# Side-chain changes in a minibinder for a bacterial cupin

The target is a bacterial cupin type-2 domain-containing protein.

Target sequence: MALVEQAFITPKNHVDFKAHPIINNQKDELLDCAIAFISPNGGGPNPDHIHVHDHFFTVIKGEIEIHSDNNRILLKEGMSYRVNGQSMHSVWNKGDIEAQVLGISLLQKNCI

Starting binder: MDEELKEIYFKHVRAIEQMPKKGYMREAAELLAEFFEKAKARGYSIDEILDFMAEAIIEYAKEN

Predicted starting complex, target first:
Amino acid sequence: MALVEQAFITPKNHVDFKAHPIINNQKDELLDCAIAFISPNGGGPNPDHIHVHDHFFTVIKGEIEIHSDNNRILLKEGMSYRVNGQSMHSVWNKGDIEAQVLGISLLQKNCI
Amino acid sequence: MDEELKEIYFKHVRAIEQMPKKGYMREAAELLAEFFEKAKARGYSIDEILDFMAEAIIEYAKEN
Repeated sequence: MALVEQAFITPKNHVDFKAHPIINNQKDELLDCAIAFISPNGGGPNPDHIHVHDHFFTVIKGEIEIHSDNNRILLKEGMSYRVNGQSMHSVWNKGDIEAQVLGISLLQKNCI
Repeated sequence: MDEELKEIYFKHVRAIEQMPKKGYMREAAELLAEFFEKAKARGYSIDEILDFMAEAIIEYAKEN
């Protein structure tokens, strides 16, 4: 258990987006876990990004809109979604309240 | 659904909802780590764990 000691951070090119890392694990497919608190109109990154790991998002409160290439995916409270890291993507709070989102970084699986 | 794993995950989610209050950040991290360690010890793959989490949060949202 290695991550509770960090303060909230705002990742590069994000706006009104505070993340608290809670797990750092480099031993298997699960890499990192963080809880994000995203104010209305907050999100990021801008511009959208690509990376080798996937994100698994679970919305605990509020809602977010995931941009994945040309798709817009609305996640409401109680919904989860795995974002392909090799797609251009970003995450935004288009709702009226602060969103609380659990984010899990995962090693990307081989696609067949 | 494994009821013990579900209860641990529900406690984790409740801790997240309390995180502006002091003391819940460490609890949220510890509960999620316990959840993952127990699920792995029981032989679940990461995909099965993610499916479980997705199903559990739906149930949690109905009750809260």

All complexes described here are computed, and every effect on binding is judged from those models rather than measured.

## Round 1: p.Ala33Leu/p.Lys40Leu

The model suggests that p.Ala33Leu/p.Lys40Leu leaves affinity far lower than before. On binder helix 2, Ala33 grazes target Met1 and Ile23, and Lys40 forms a salt bridge with target Asp28. The variant has no reliable placement on the target. Leucine cannot supply the lost charge, which may matter, but the two changes are not separated.

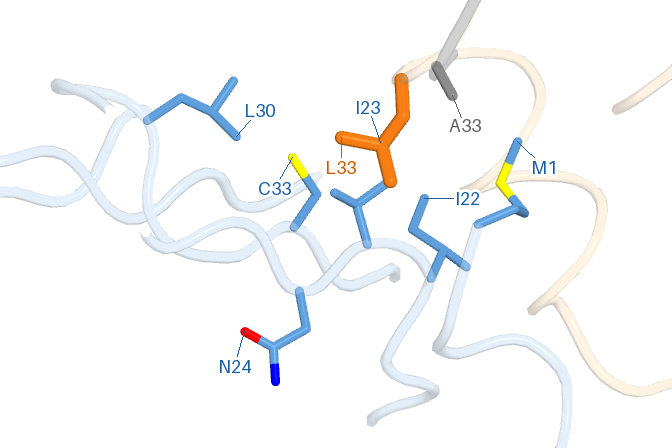
p.Ala33Leu, overlaid on the baseline pose near target Met1, Ile23 and Leu30, with the old side chain gray, the new one orange and target residues blue. In every panel, a dashed line is a polar contact in that particular model; the text goes by what most predictions agree on, which may be fewer bonds.

## Round 2: p.Val13Ile

Should p.Val13Ile be adopted, the target is expected to be held about equally tightly. Both side chains rest against target Ile60 from binder helix 1. The extra carbon finds no new partner, and the baseline keeps valine.

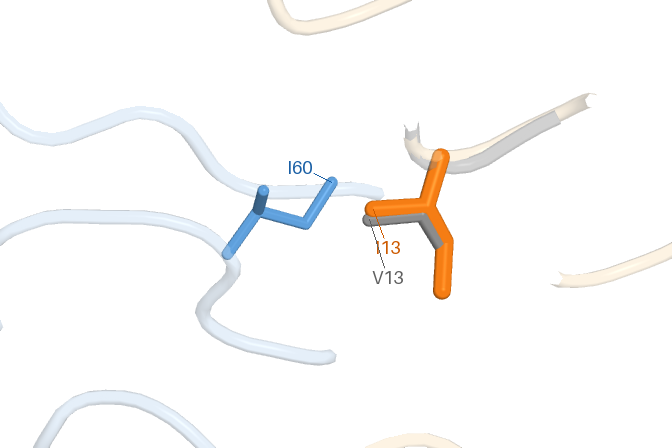
p.Val13Ile beside target Ile60.

## Round 3: p.Ile46Met

With p.Ile46Met, binding rises, per model. This helix 3 position lies against target Glu29 and Leu106 before and after, so the contacts alone do not explain the gain. The flexible, unbranched methionine may fit the same surface more comfortably. Met46 enters the baseline.

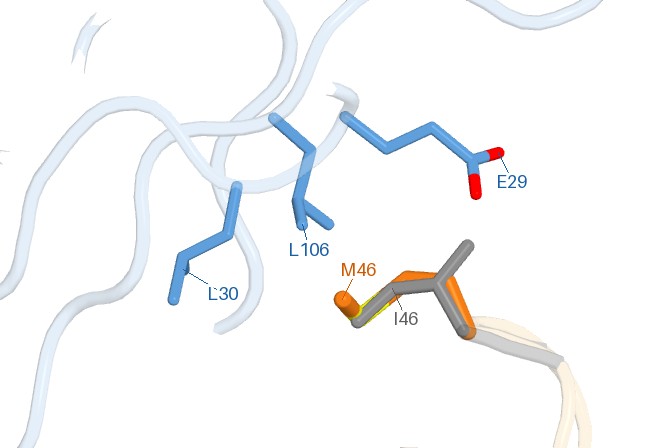
p.Ile46Met with target Glu29, Leu30 and Leu106.

## Round 4: p.Ile57Asn

Computed against the baseline, p.Ile57Asn is essentially flat for binding. Ile57, on helix 3, leans on target Thr58 and Gly78. Asparagine keeps the Gly78 contact and hydrogen-bonds to Thr58, apparently an even trade for the hydrophobic contact. It is not retained.

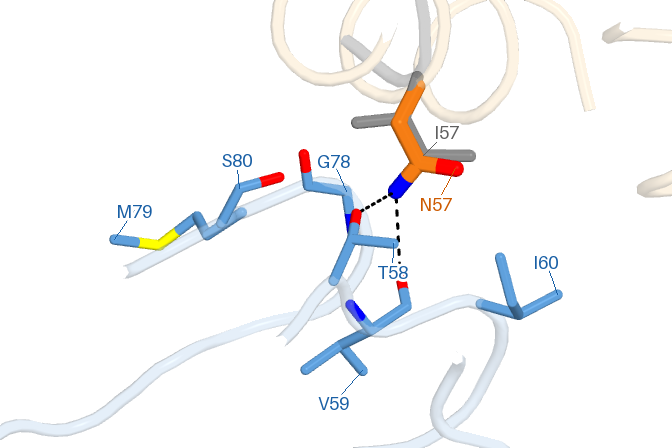
p.Ile57Asn near target Thr58, Ile60 and Gly78.

## Round 5: p.Asp47His/p.Ile57Val

The p.Asp47His/p.Ile57Val variant is predicted to bind far worse and is dropped. No dependable complex emerges. Histidine removes the helix 3 carboxylate that pairs with target Lys109, while valine shortens the side chain facing target Thr58 and Gly78. Since position 57 tolerates asparagine, the lost charge is the likelier cause, though this is an inference.

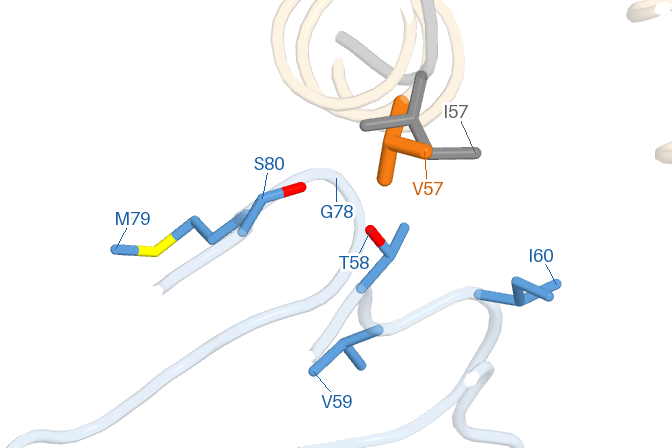
p.Ile57Val, overlaid on the baseline pose near target Thr58 and Gly78.

## Round 6: p.Val13Ile/p.Ile57Ala

The sequence containing p.Val13Ile/p.Ile57Ala binds more tightly in the model and becomes the baseline. Position 13 still meets target Ile60, while Ala57 gives up target Thr58 and keeps Gly78. Binder Ile58 gains a backbone-to-backbone hydrogen bond with target Gly78, and binder Pro20 loses contact with target Phe8.

A smaller residue at 57 may let helix 3 approach the target strand. Ile13 makes little difference alone in round 2, which points toward Ala57, but the two may act together.

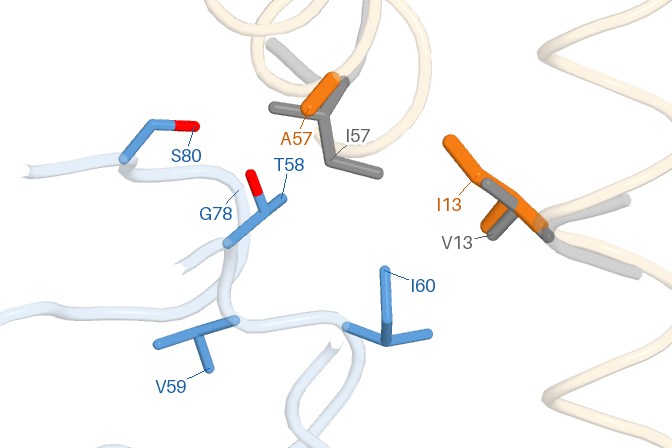
p.Ile57Ala and p.Val13Ile with target Thr58, Ile60 and Gly78.

## Round 7: p.Phe36His/p.Leu50Met

The model suggests that p.Phe36His/p.Leu50Met lowers affinity sharply. In the baseline, Phe36 on helix 2 touches target Met1, Leu30 and Ile104, and Leu50 on helix 3 sits against target Phe56 and Leu106. The variant's position is uncertain. A smaller, polar ring seems poorly suited to such nonpolar neighbors, although the methionine may contribute too.

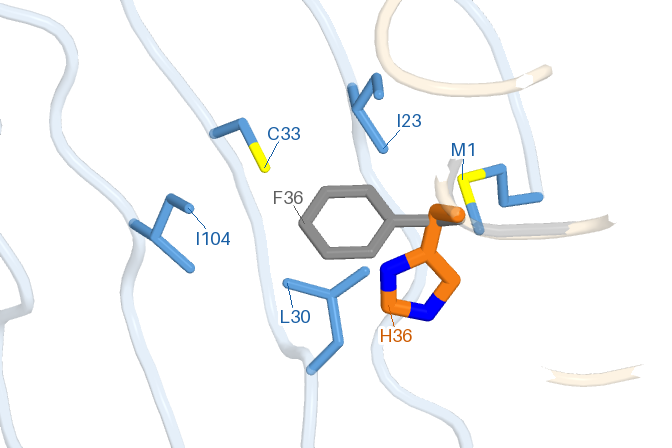
p.Phe36His, overlaid on the baseline pose among target Met1, Leu30 and Ile104.

## Round 8: p.Ile13Met/p.Asp47Val

Should p.Ile13Met/p.Asp47Val be adopted, the predicted hold on the target will be far weaker. The model cannot settle on a bound arrangement. Methionine alters the side chain facing target Ile60, and valine removes the charge that pairs with target Arg82 and Lys109. This echoes round 5, but again the loss of Asp47 comes with another change.

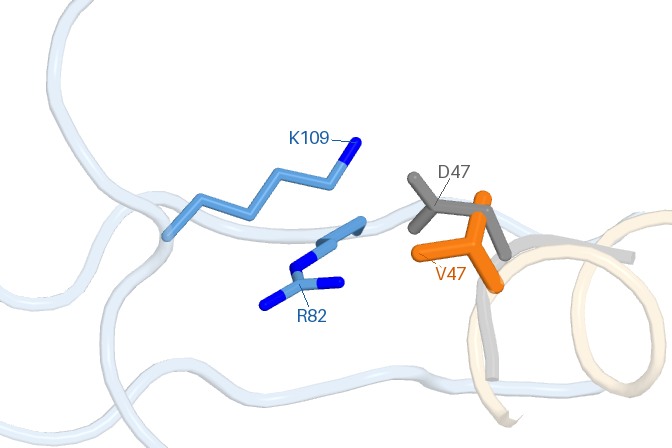
p.Asp47Val, overlaid on the baseline pose beside target Arg82 and Lys109.

## Round 9: p.Ile13Phe/p.Ile16Lys

With p.Ile13Phe/p.Ile16Lys, modelled binding drops steeply. Both helix 1 positions keep their partners: target Ile60 for Phe13, and target Ile35 and Ile60 for Lys16. Binder Met19, however, loses target Ile35. A bulky ring or a charge on this hydrophobic patch could each be costly, even while contact persists.

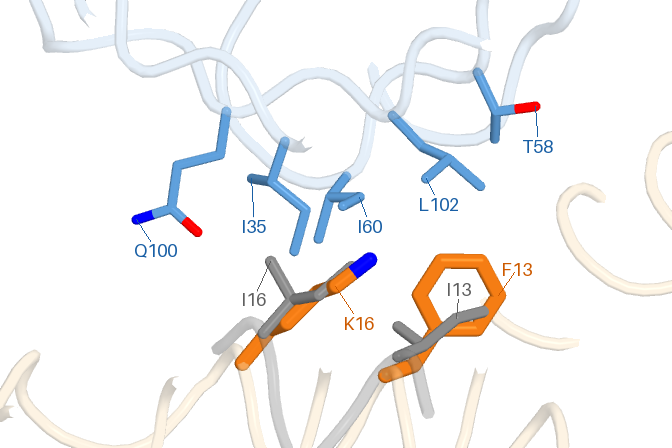
p.Ile16Lys and p.Ile13Phe with target Ile35, Ile60 and Leu102.

## Round 10: p.Arg26Lys/p.Asp47Glu

For p.Arg26Lys/p.Asp47Glu, the computed outcome is about level with the baseline, which stays unchanged. On helix 2, Arg26 contacts and forms a salt bridge with target Glu5, whereas Lys26 finds no lasting partner. Glu47 only brushes target Lys109, in place of the aspartate's bridges to Arg82 and Lys109. These particular ion pairs thus look dispensable. Read alongside rounds 5 and 8, the result suggests that negative charge at 47 matters more than exact pairing.

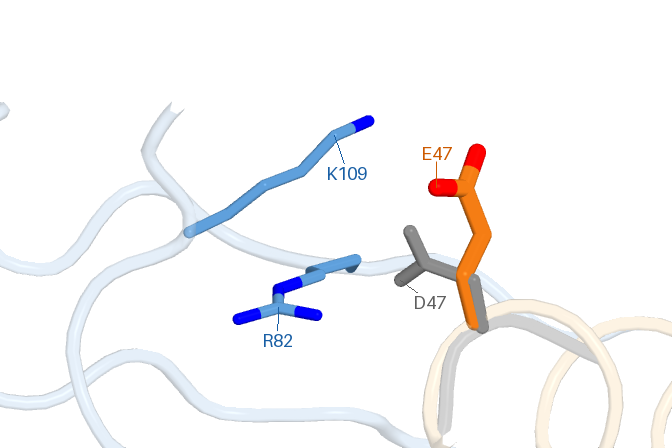
p.Asp47Glu beside target Arg82 and Lys109.

## Round 11: p.Tyr9Lys/p.Glu17Asn

The p.Tyr9Lys/p.Glu17Asn variant is expected to bind much worse and is set aside. On baseline helix 1, Tyr9 rests against target Leu102, and Glu17 makes only glancing contact with target Ile60 and Gln100. The variant lacks a well-defined binding mode. Replacing an aromatic ring with a charge beside leucine is a plausible cause, though asparagine could also weaken the helix.

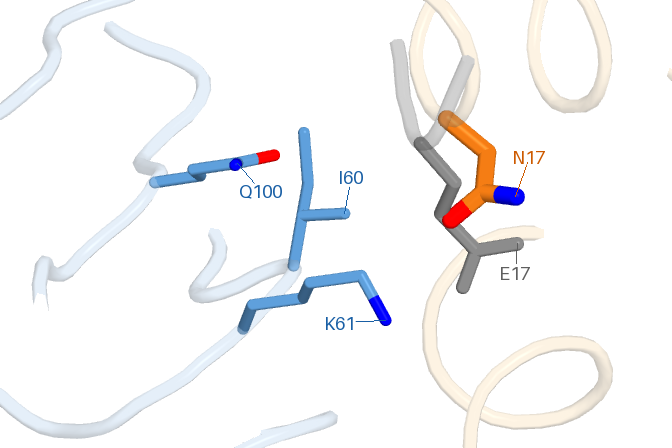
p.Glu17Asn near target Ile60, Lys61 and Gln100.

## Round 12: p.Met25Ala/p.Ile58Ala

The sequence containing p.Met25Ala/p.Ile58Ala is predicted to bind more tightly, and both changes join the baseline. Ala25, on helix 2, still touches target His20. Ala58, on helix 3, preserves the hydrogen bond to target Gly78, which uses only backbone atoms. The unchanged contacts leave the gain unexplained, and neither alanine can be credited alone.

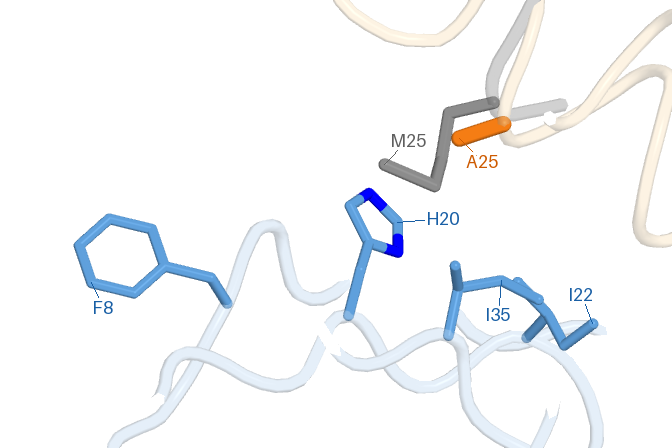
p.Met25Ala with target Phe8, His20, Ile22 and Ile35.

## Round 13: p.Leu32Ile

The model suggests that p.Leu32Ile leaves affinity lower than before. Leu32 reaches from helix 2 to target Ile23 and Cys33, but isoleucine keeps only Ile23. Contact between binder Tyr9 and target Leu102 reappears without making up the difference. Because the two side chains are isomers, shape is the likely issue: isoleucine branches nearer the backbone.

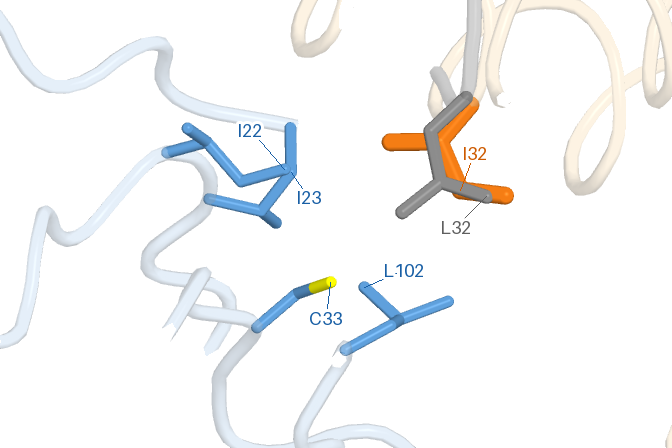
p.Leu32Ile among target Ile22, Ile23, Cys33 and Leu102.

## Round 14: p.Glu30Pro/p.Glu37Arg

Should p.Glu30Pro/p.Glu37Arg be adopted, the target is predicted to be held more weakly. Pro30 meets target Leu3, as the glutamate does, while Arg37 loses a marginal contact with target Met1. So small a difference explains little. Proline lacks a backbone amide hydrogen and may distort helix 2, but the charge reversal at 37 cannot be excluded.

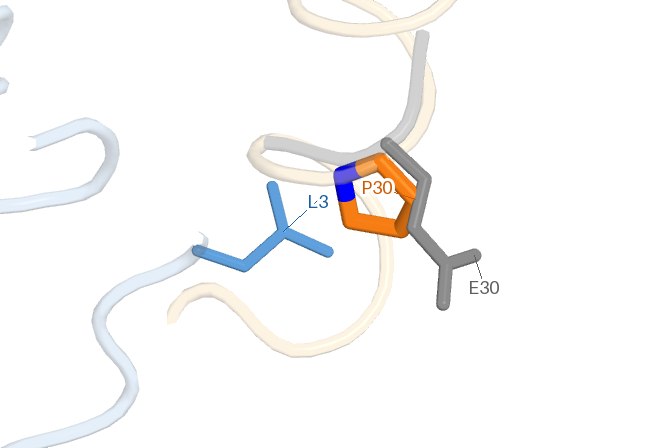
p.Glu30Pro beside target Leu3.

## Round 15: p.Glu17Pro/p.Leu32Lys

With p.Glu17Pro/p.Leu32Lys, binding falls heavily, per model, and no credible docking remains. Proline replaces a helix 1 residue that only skims target Ile60 and Gln100, but it may disturb the helix itself. Lysine brings a charge to where leucine meets target Ile23 and Cys33. Either change could be responsible.

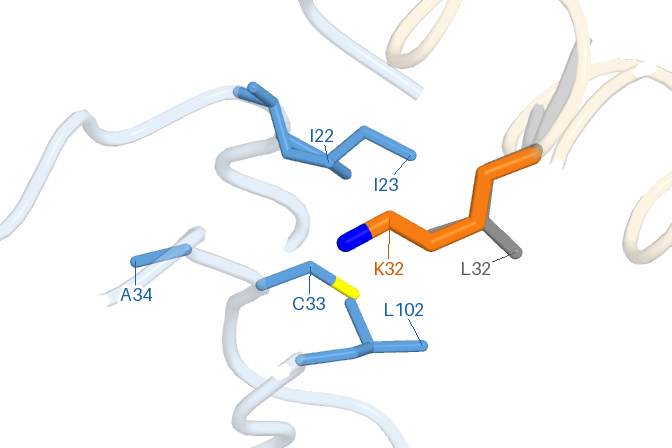
p.Leu32Lys, overlaid on the baseline pose near target Ile23 and Cys33.

## Round 16: p.Met53Thr/p.Ala61Thr

Computed against the baseline, p.Met53Thr/p.Ala61Thr is negative for binding. On helix 3, Met53 reaches target Ile104, whereas the shorter Thr53 merely grazes target Phe56. Thr61 makes fuller contact with target Glu77 and Gly78 than alanine does. That gain at the edge may be too little to offset the lost hydrophobic contact, although neither change is tested alone.

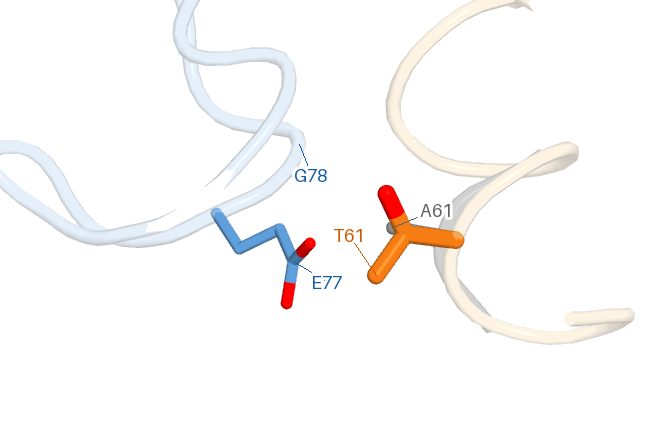
p.Ala61Thr beside target Glu77 and Gly78.

## Round 17: p.Leu32Ala/p.Ala57Asp

The p.Leu32Ala/p.Ala57Asp variant binds far worse in the prediction and is not kept. Its placement on the target is unresolved. Ala32 is probably too short to span target Ile23 and Cys33. Asp57 adds charge where alanine now lightly touches target Thr58 and Gly78, and this may be less acceptable than the neutral asparagine of round 4.

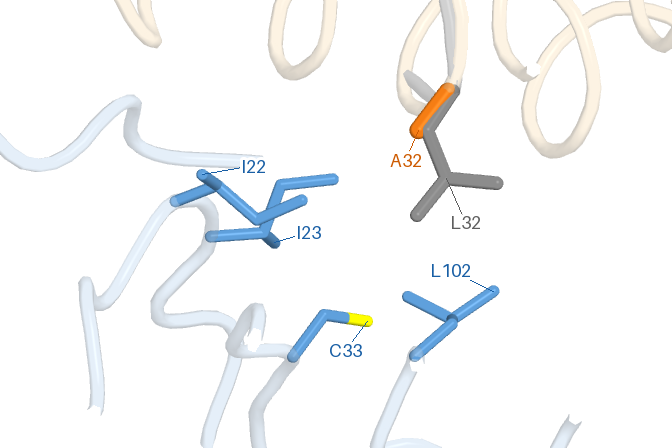
p.Leu32Ala, overlaid on the baseline pose near target Ile23 and Cys33.

## Round 18: p.Ala33Arg

The sequence containing p.Ala33Arg binds with about the same predicted tightness and is not carried forward. Ala33 lightly touches target Met1, Leu3 and Ile23. Arginine lies more fully against Met1 and Leu3 but leaves Ile23. Position 33 can therefore accommodate a long side chain, so size alone is unlikely to explain round 1.

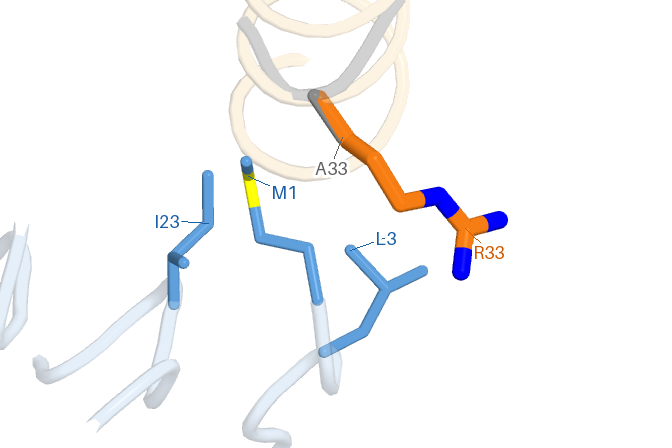
p.Ala33Arg with target Met1, Leu3 and Ile23.

## The resulting design

The best design is the baseline from round 12, carrying p.Val13Ile/p.Met25Ala/p.Ile46Met/p.Ile57Ala/p.Ile58Ala. It is predicted to bind far better than the starting binder, and its interface is modelled with confidence.

Final binder: MDEELKEIYFKHIRAIEQMPKKGYAREAAELLAEFFEKAKARGYSMDEILDFMAEAAAEYAKEN

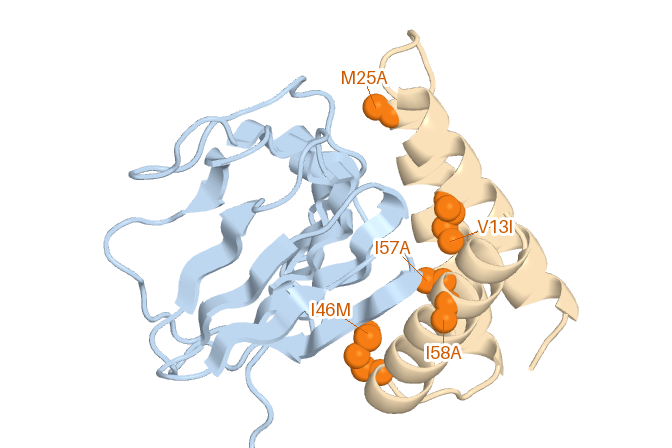
The whole final complex, with the target pale blue, the binder pale orange and side chains that differ from the start shown as orange spheres.

## What the target asks of a binder

The predictions favor hydrophobic side chains laid across the target's strands. On helix 1, isoleucine or valine at 13, Ile16 and Met19 together cover target Ile60, Ile35, Phe37 and His20. On helix 2, Leu32 spans target Ile23 and Cys33, and Phe36 meets target Met1, Leu30 and Ile104. On helix 3, Met46, Leu50 and Met53 cover target Leu106, Phe56 and Ile104. Single changes give the clearest preferences: methionine over isoleucine at 46, and leucine over isoleucine at 32.

Alanines at binder positions 25, 57 and 58 are favored in combination with the other retained changes, with the backbone of 58 bonded to target Gly78. At the rim, the models appear to prefer an acid at 47 near target Arg82 and Lys109, despite the like charge of nearby target Glu29. The best design also retains Lys40 opposite target Asp28.

On the evidence of paired changes, the predictions argue against charged or polar replacements for the hydrophobic contacts at binder positions 9, 16, 32, 36 and 53, against shortening Leu32, against removing the charges at 40 and 47, and against proline within the helices. Fuller contact at peripheral positions such as 33 brings no predicted benefit by itself.